An asparagine on a helix of the target, a P-II family nitrogen regulator from a Mollicutes bacterium, sits where both chains of an antibody Fv can reach it. All structures and binding outcomes here are computed predictions, and none comes from an assay.

Target sequence: MNNSKEYDLIVVIVKNGISEKVVKVAREVGASGSTVIKGRGSSVHETAKILGMPIEPEKEIILMVVEKKDADNVLKEIVDKAELNKSGVGIGFVLDVEKVVGMNCDKYED

Starting design: VH: QVQLQESGPGLVEPSGTLSLTCAVSGGSISPGYFWTWVRQTPGTGLEWIGEILSSGLTNYNPSLKSRVTISVDKSKNQFSLKLSSVIAADTAAYYCARRHAKTGKIGYWGQGTLVTVSS VL: DIQMTQSPSSLSASVGDRVSITCRASQNIYDDLNWYQQKPGKAPKLLINAASNLQSGVPSRVSGSGSGTDFTLTISSLQSEDFATYYCQQYYSYPLTFGQGTKVEIK

Modelled complex:
């Protein structure tokens, strides 16, 4: 099967209440879908920070599988609109997806 | 139906700034699309200059990046191109267009405007 | 940058002929390829998206095929309105790039 386009996984970890904005922004730049996971951080005294951000009682983690060509656009928009470059808001990073299945969507959408 | 129309001076002096505006009608400058500039010469053919989202995010052709600025004004429903320090090789027909972010389609184009760089 | 190379640069054909234009990418672009038609003094018109997806209002005699690096635009029975210049364009990676064009002329 030759569905071998390259994909990235974008991970955004933000304080509770911001994930809806992140998802909306991602759709506007061509991301098809996302998964939001609710979580809870531990205090800065115990784990200090996760990926450079302060531990908060409630967190949201947004996972987005995107075509590699779109990943930079998606991340840049999220950083700007969700203000991830400001202290204490959250963190985002991008991972290569070595293998993917189930990504046969929206190819001909107008 | 979305329509795009370029406007701006057709003659620019060397080392000056090429400045064009694209007016969008029949629709709005909205999320989900890149608002795009493309130029064309017999020598270089079609060349993608760059694009902008309604949010202000830009992508530029690296060959022009140091000289190009694309901006958007949602209140006027317009986006614009500035190309600084122009030379004779910048003489071209300039098109604005709309590119669908998800599908990559460039389905709507302006009629094009010729800009000549000449003293 | 991904270079797009079309062949032939020009061709002469008669109404009713089957014509094919090829486009080769310098690297794998999967099916992230558009085809455009351009007539003198006018903007390009999108014919095909995603290598094979025919756009609304484009006659069924126009078709696209291929994936990876080699792509073909075919007009099965050339009509007088098909005399134009045709361009391929990749959108797999930035910068977006076009082929140099293929001029289809009446014989």
């Amino acid at each position: 099967m030759n569905n071998s386009k390259e994909y990235d996984l974008i991970v955004v970890i933000v304080k509770n209440g911001i994930s809806e904005k992140v998802v909306k922004v991602a759709r506007e730049v061509g991301a098809s879908g996302s998964t939001v996971i609710k979580g809870r951080g531990s205090s800065v005294h115990e784990t200090a920070k996760i990926l450079g951000m302060p531990i908060e009682p409630e967190k949201e983690i947004i996972l987005m599988v995107v075509e590699k060509k779109d990943a930079d656009n998606v991340l840049k928009e999220i950083v700007d609109k969700a203000e991830l470059n400001k202290s204490g808001v959250g963190i985002g990073f991008v991972l290569d997806v070595e293998k993917v299945v189930g990504m046969n969507c929206d190819k001909y959408e107008d | 139906q979305v329509q795009l129309q370029e406007s701006g001076p057709g003659l620019v002096e060397p080392s000056g700034t090429l400045s064009l505006t694209c007016a969008v009608s029949g629709g709005s400058i909205s999320p989900g699309y890149f608002w795009t500039w493309v130029r064309q010469t017999p020598g270089t053919g079609l060349e993608w200059i760059g694009e902008i989202l309604s949010s202000g995010l830009t992508n530029y052709n690296p060959s022009l990046k140091s000289r190009v600025t694309i901006s958007v004004d949602k209140s006027k429903n317009q986006f614009s191109l500035k190309l600084s320090s122009v030379i004779a090789a910048d003489t071209a027909a300039y098109y604005c267009a709309r590119r669908h972010a998800k599908t990559g389609k460039i389905g709507y184009w302006g009629q094009g405007t010729l800009v000549t760089v000449s003293s | 940058d991904i270079q797009m190379t079309q062949s032939p640069s020009s061709l002469s054909a008669s109404v009713g002929d089957r014509v094919s234009i090829t486009c080769r990418a310098s690297q794998n672009i999967y099916d992230d390829l558009n085809w455009y038609q351009q007539k003198p003094g006018k903007a390009p018109k999108l014919l095909i998206n995603a290598a094979s997806n025919l756009q609304s209002g484009v006659p069924s005699r126009v078709s696209g095929s291929g994936s990876g690096t080699d792509f073909t635009l075919t007009i099965s029975s050339l009509q007088s309105e098909d005399f134009a210049t045709y361009y391929c364009q990749q959108y797999y990676s930035y910068p977006l790039t076009f082929g140099q064009g293929t001029k289809v002329e009446i014989k």

H: and L: mark heavy- and light-chain residues, numbered sequentially along each chain, and unprefixed residues belong to the target. The asparagine, N73, forms hydrogen bonds with H:N59 and L:Y94. The heavy chain also meets helical E28, V29, K76 and E77, while both chains reach the tail from K107 to D110. Each variant is built on the current lead, initially the starting design.

## Variant 1: L:49

Is N to Y at position L:49 predicted to enhance, preserve or weaken affinity? It preserves it, and the lead is unchanged.

This framework asparagine only grazes K107, whereas tyrosine lies against K107 and Y108. Elsewhere, H:K102 gains a hydrogen bond to S32 and L:Y91 meets K69. However, the H:K102–E109 and L:D31–K107 salt bridges disappear, along with the H:T103–E109 contact. Gains and losses plausibly cancel.

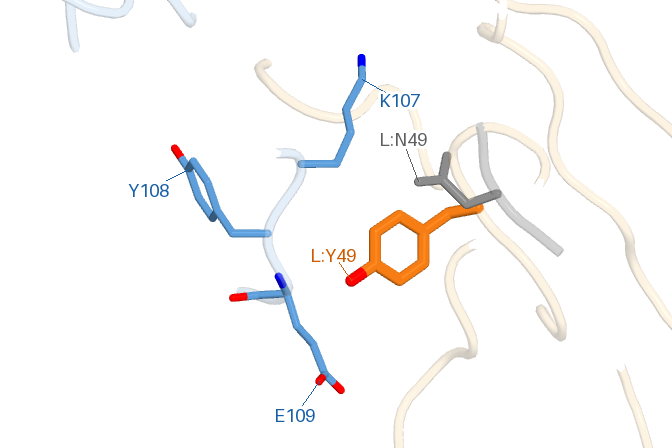
N to Y at L:49 near K107, Y108 and E109, with the old side chain gray, the new one orange and target residues blue. Each close-up shows one of several predicted models, with close polar atoms joined by dashes; a bond that most other predictions lack is treated as absent in the text.

## Variant 2: H:101, H:102, L:32 and L:53

Do A to T at position H:101, K to L at H:102, D to W at L:32 and N to L at L:53 leave predicted binding intact? No, they impair it severely.

No reliable pose emerges. In the lead, H:A101 skims V29 and G30, L:N53 rests on Y108, and salt bridges join H:K102 to E109 and L:D32 to K5. Replacing those charges with hydrophobic groups may outweigh any relief of repulsion between L:D32 and E67, but no mutation is isolated.

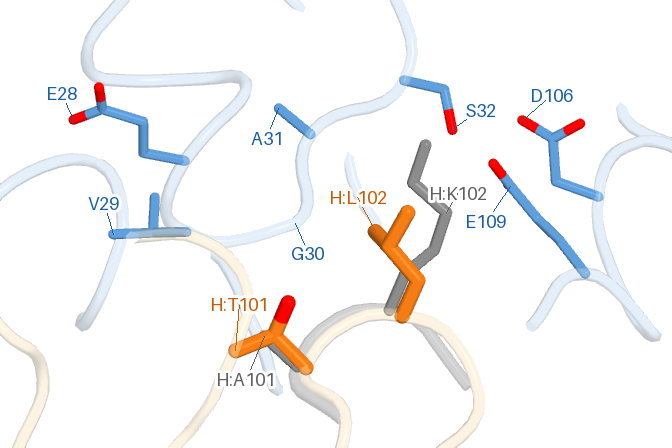
K to L at H:102 and A to T at H:101, overlaid on the lead's pose near V29, G30 and E109.

## Variant 3: L:31 and L:92

Does predicted binding rise after D to G at position L:31 and Y to W at L:92? No, it falls sharply.

The complex cannot be placed with confidence. Glycine gives up the aspartate's salt bridges to K5 and K107 and may loosen CDR-L1. Tryptophan adds bulk where tyrosine brushes E6 and K69. Either could be responsible.

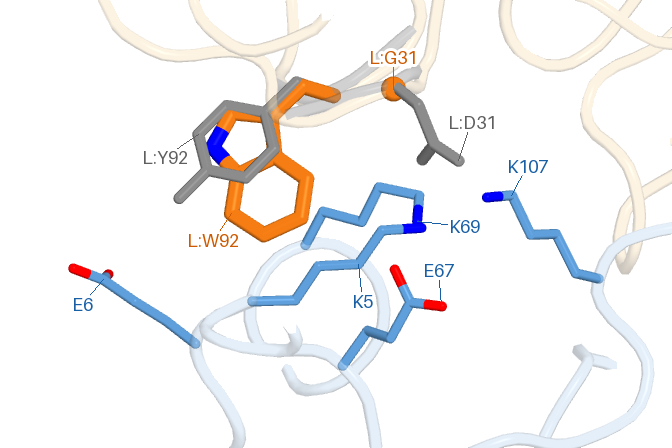
Y to W at L:92 and D to G at L:31, overlaid on the lead's pose near K5, E6, K69 and K107.

## Variant 4: H:59, H:100, H:105 and L:53

With N to S at position H:59, H to S at H:100, K to L at H:105 and N to M at L:53, is the Fv a poorer predicted binder? Yes, far poorer.

Its placement is uncertain. Serine may be too short to keep the H:N59 hydrogen bond to N73 or the H:H100 contact with D110. Leucine cannot reproduce the H:K105 salt bridge to D110, and the L:N53 contact with Y108 is also at stake. These possible costs cannot be separated.

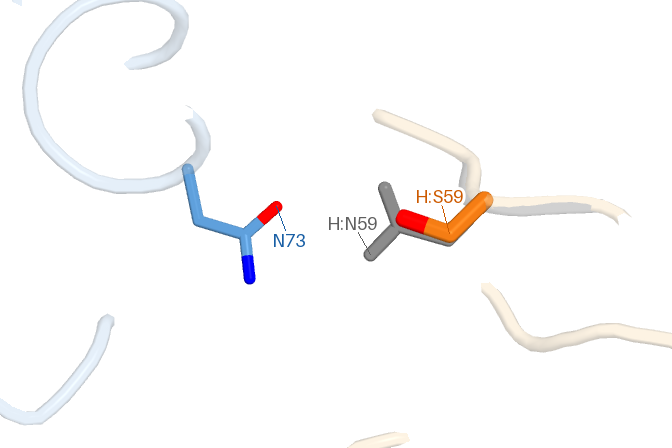
N to S at H:59, overlaid on the lead's pose beside N73.

## Variant 5: L:49

Is a colleague correct that N to W at position L:49 weakens predicted binding? No, binding is comparable, and the lead stands.

Tryptophan turns a glancing contact with K107 into a fuller one, and L:Y91 meets K69. Meanwhile L:A50 and L:N53 lose Y108, and H:K102 loses its salt bridge to E109. As with tyrosine, the ring seems to trade one set of contacts for another.

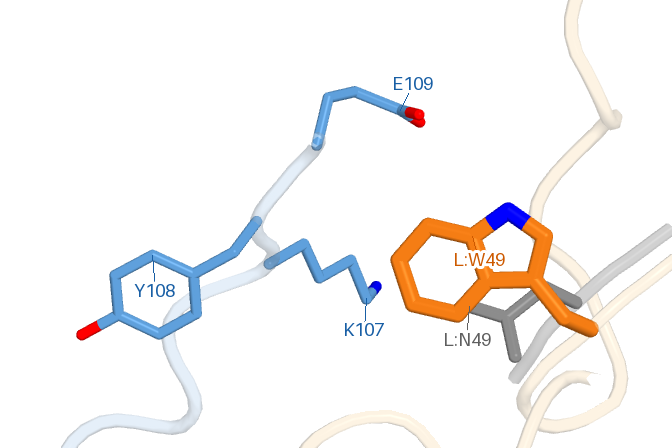
N to W at L:49 near K107, Y108 and E109.

## Variant 6: H:104

How should G to S at position H:104 be classed for predicted affinity: enhancing, neutral or detrimental? It is enhancing, and this variant becomes the current lead.

Neither residue touches the target consistently, and L:A50 loses its contact with Y108, so contacts do not explain the gain. Serine allows fewer backbone conformations than glycine and might steady CDR-H3.

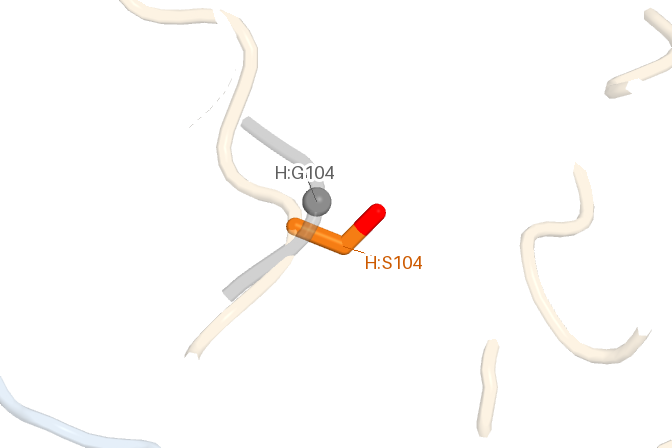
G to S at H:104, with no target residue close enough to be drawn.

## Variant 7: H:33 and L:31

Does predicted binding survive Y to K at position H:33 and D to T at L:31? Yes, essentially untouched, so the lead stays.

The tyrosine's faint contact with D110 and the aspartate's salt bridges to K5 and K107 vanish, and neither replacement holds on to the target. Those bridges therefore look dispensable, perhaps because exposed charges are already well satisfied by water.

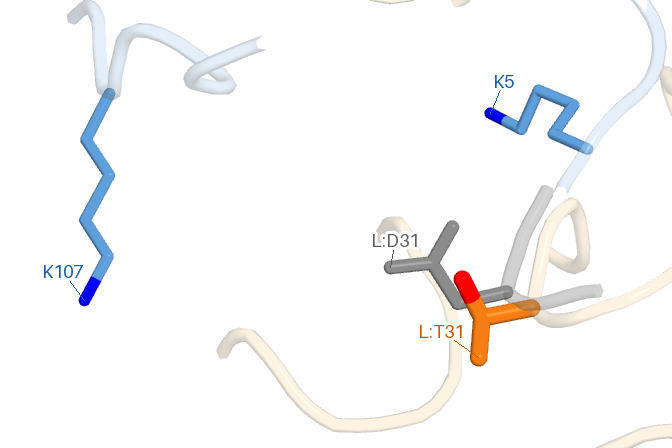
D to T at L:31 near K5 and K107.

## Variant 8: H:33 and H:55

Does the model show stronger binding after Y to H at position H:33 and S to E at H:55? No, it shows a steep fall.

No dependable pose is found. H:S55 hydrogen-bonds to E77, and glutamate would put a negative charge beside that acid. Since H:Y33 hardly reaches D110 and its replacement was tolerated in variant 7, repulsion at H:55 is the likelier cause, though it is not tested alone.

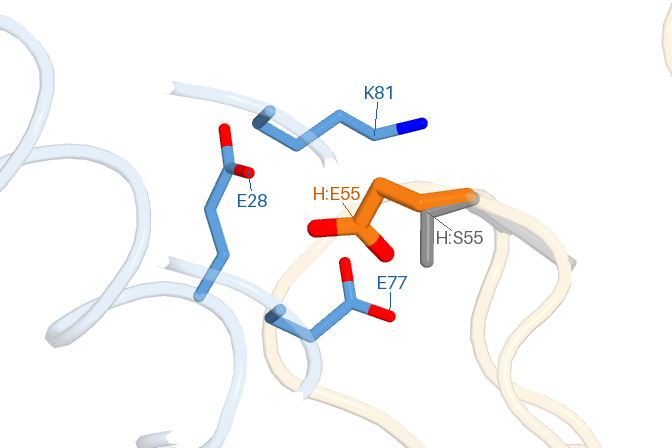
S to E at H:55, overlaid on the lead's pose near E28, E77 and K81.

## Variant 9: H:100

Does H to N at position H:100 make a poorer predicted binder than the current lead? No, an equivalent one, and it is not adopted.

Asparagine sits against D110 as histidine does. A smaller polar side chain apparently serves this CDR-H3 position without needing a ring.

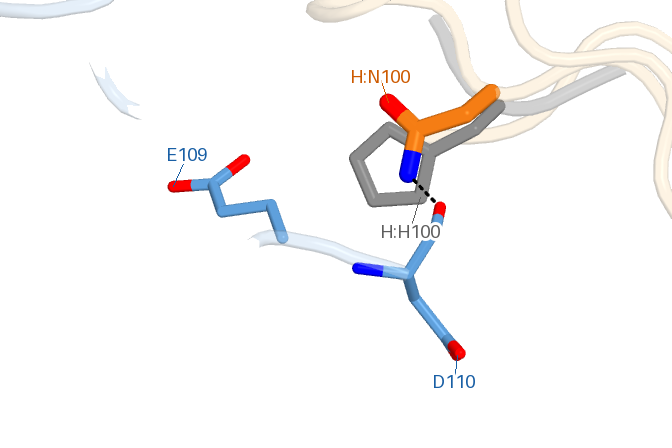
H to N at H:100 near E109 and D110.

## Variant 10: H:57, H:59, L:50 and L:53

A colleague expects weaker binding from L to Y at position H:57, N to Y at H:59, A to Q at L:50 and N to S at L:53. Does the prediction agree? Yes, binding is much weaker.

The pose becomes unreliable. H:L57 fits against N73, K76 and E77, and H:N59 hydrogen-bonds to N73, so tyrosines may crowd this helix. The light-chain mutations also alter a slight L:A50 contact with K107 and the L:N53 contact with Y108, leaving the cause open.

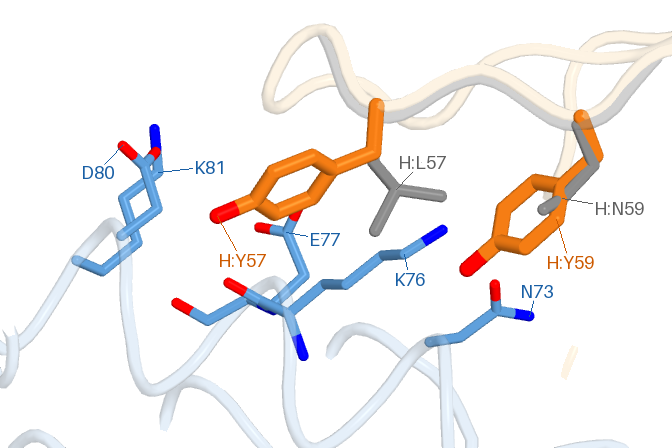
L to Y at H:57 and N to Y at H:59, overlaid on the lead's pose near N73, K76 and E77.

## Variant 11: L:94

Is the predicted effect of Y to A at position L:94 enhancing, neutral or detrimental? It is strongly detrimental.

This mutation alone leaves the model without a convincing pose. The CDR-L3 tyrosine hydrogen-bonds to N73, and alanine has neither its hydroxyl nor its reach. That bond, the ring's bulk or both probably help seat the Fv.

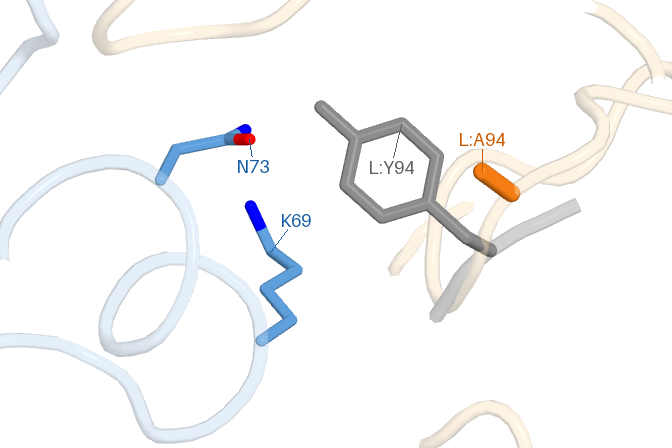
Y to A at L:94 near K69 and N73.

## Variant 12: H:57, H:102, H:103 and L:30

Is modelled binding intact after L to F at position H:57, K to F at H:102, T to S at H:103 and Y to D at L:30? No, it is greatly impaired.

No trustworthy arrangement results. Phenylalanine may crowd the helix at N73, K76 and E77, and it cannot keep the H:K102 salt bridge to E109, which H:T103 also touches. Aspartate removes the L:Y30 ring that covers S4 and K5 and hydrogen-bonds to the S4 backbone. Any of these could contribute.

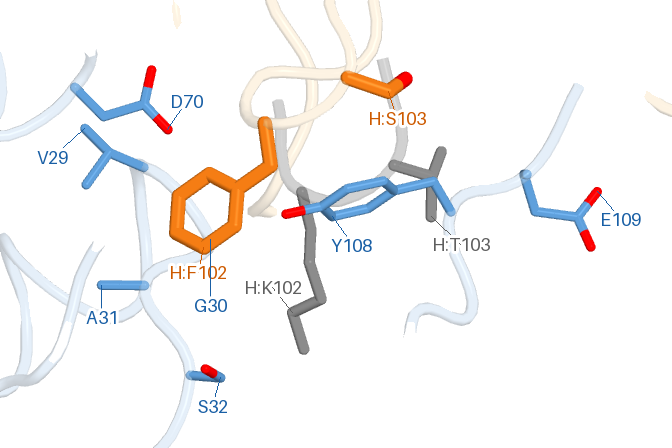
K to F at H:102 and T to S at H:103 near G30, Y108 and E109.

## Variant 13: L:92

Does Y to R at position L:92 raise predicted binding? No, it lowers it greatly.

In the current lead this tyrosine hydrogen-bonds to E6. Arginine might seem a natural partner for glutamate, yet the variant has no clear pose. Nearby K68 and K69 may repel it, or the loop may need tyrosine's shape. Shape would also fit the tryptophan result in variant 3.

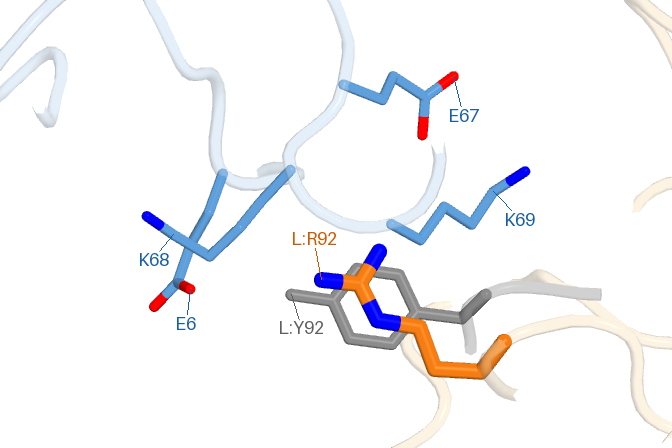
Y to R at L:92 near E6, E67, K68 and K69.

## Variant 14: L:31, L:49, L:91 and L:96

Do D to N at position L:31, N to E at L:49, Y to I at L:91 and L to W at L:96 give a poorer predicted binder? No, a better one, which becomes the current lead.

L:W96 reaches K69, where leucine made no lasting contact, and the backbone of L:I91 hydrogen-bonds to this lysine, which tyrosine only brushed. L:N31 replaces the salt bridges to K5 and K107 with a hydrogen bond to K5. L:E49 gives up a faint K107 contact, and H:H100 loses its contact with D110. A ring against the hydrocarbon stem of K69 is a plausible benefit, but the credit belongs to the set.

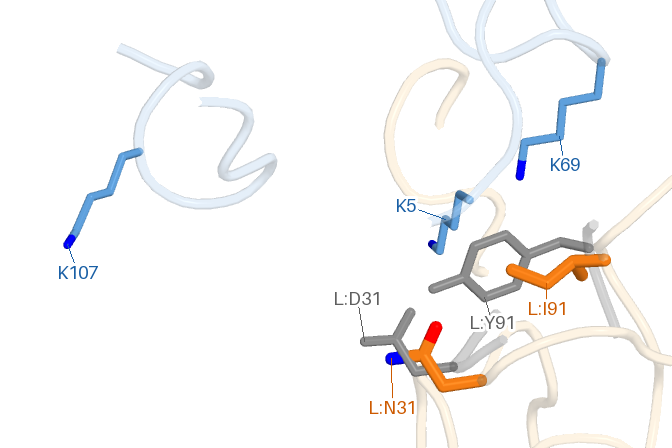
D to N at L:31 and Y to I at L:91 near K5, K69 and K107.

## Variant 15: L:49 and L:54

Would a colleague be correct to expect weaker binding from E to Y at position L:49 and L to R at L:54? No, predicted binding is stronger, and this becomes the current lead.

Unlike glutamate, L:Y49 rests against Y108. L:A50 regains Y108 too, and H:K102 meets K107. Position L:54 stays clear of the target with either residue. Aromatic contact is an appealing explanation, but tyrosine was neutral in variant 1, so the gain may depend on the intervening mutations or on L:R54.

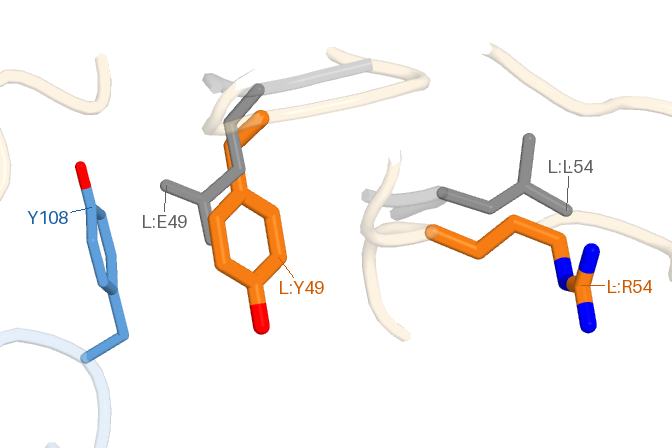
E to Y at L:49 and L to R at L:54, shown with Y108.

## Variant 16: H:102 and H:104

Are K to L at position H:102 and S to Q at H:104 together enhancing, neutral or detrimental in the prediction? They are severely detrimental.

The model settles on no firm pose. H:K102 lies against K107 here, so a lost salt bridge is not the explanation. Leucine may suit these polar surroundings poorly, or glutamine may be too long where serine just reaches K69.

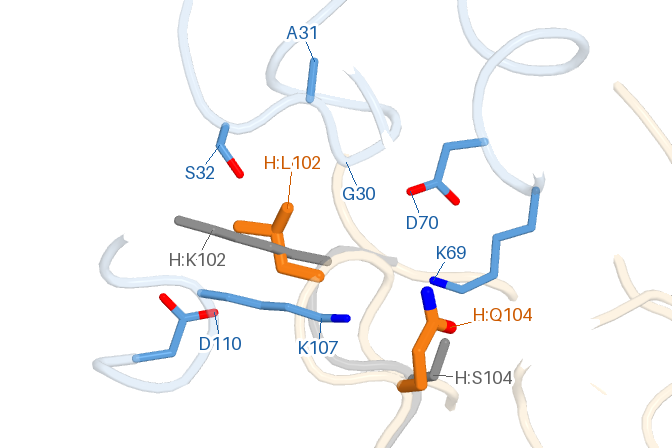
K to L at H:102 and S to Q at H:104, overlaid on the lead's pose near K69, K107 and D110.

## What the target asks for

Variant 15 is the best design overall. It carries H:S104, L:N31, L:Y49, L:R54, L:I91 and L:W96, and is predicted to bind far better than the start, with moderate confidence in its interface.

Final design: VH: QVQLQESGPGLVEPSGTLSLTCAVSGGSISPGYFWTWVRQTPGTGLEWIGEILSSGLTNYNPSLKSRVTISVDKSKNQFSLKLSSVIAADTAAYYCARRHAKTSKIGYWGQGTLVTVSS VL: DIQMTQSPSSLSASVGDRVSITCRASQNIYNDLNWYQQKPGKAPKLLIYAASNRQSGVPSRVSGSGSGTDFTLTISSLQSEDFATYYCQQIYSYPWTFGQGTKVEIK

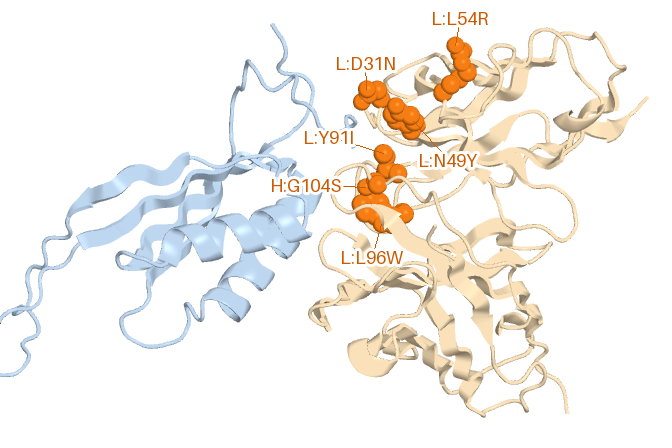
The whole final complex, with the target pale blue, the binder pale orange and side chains that differ from the start as orange spheres.

The predictions favor keeping tyrosine at L:94 for N73 and at L:92 for E6, and serine over glycine at H:104. These preferences rest on single mutations.

Evidence from combined mutations is less direct. It favors small polar H:S55 for E77, aliphatic H:L57 along the helix and the H:N59 amide for N73. It also supports aromatic L:W96, alongside L:I91, at K69, and L:Y49 at Y108. L:Y30 and acidic L:D32 hold the S4–K5 loop throughout the leads, while neutral polar residues suffice at L:31 and H:100.

The predictions argue against truncating L:Y94 or putting arginine at L:92. More tentatively, they discourage an acid facing E77, aromatic bulk at H:57 and H:59, and hydrophobic replacements for H:K102.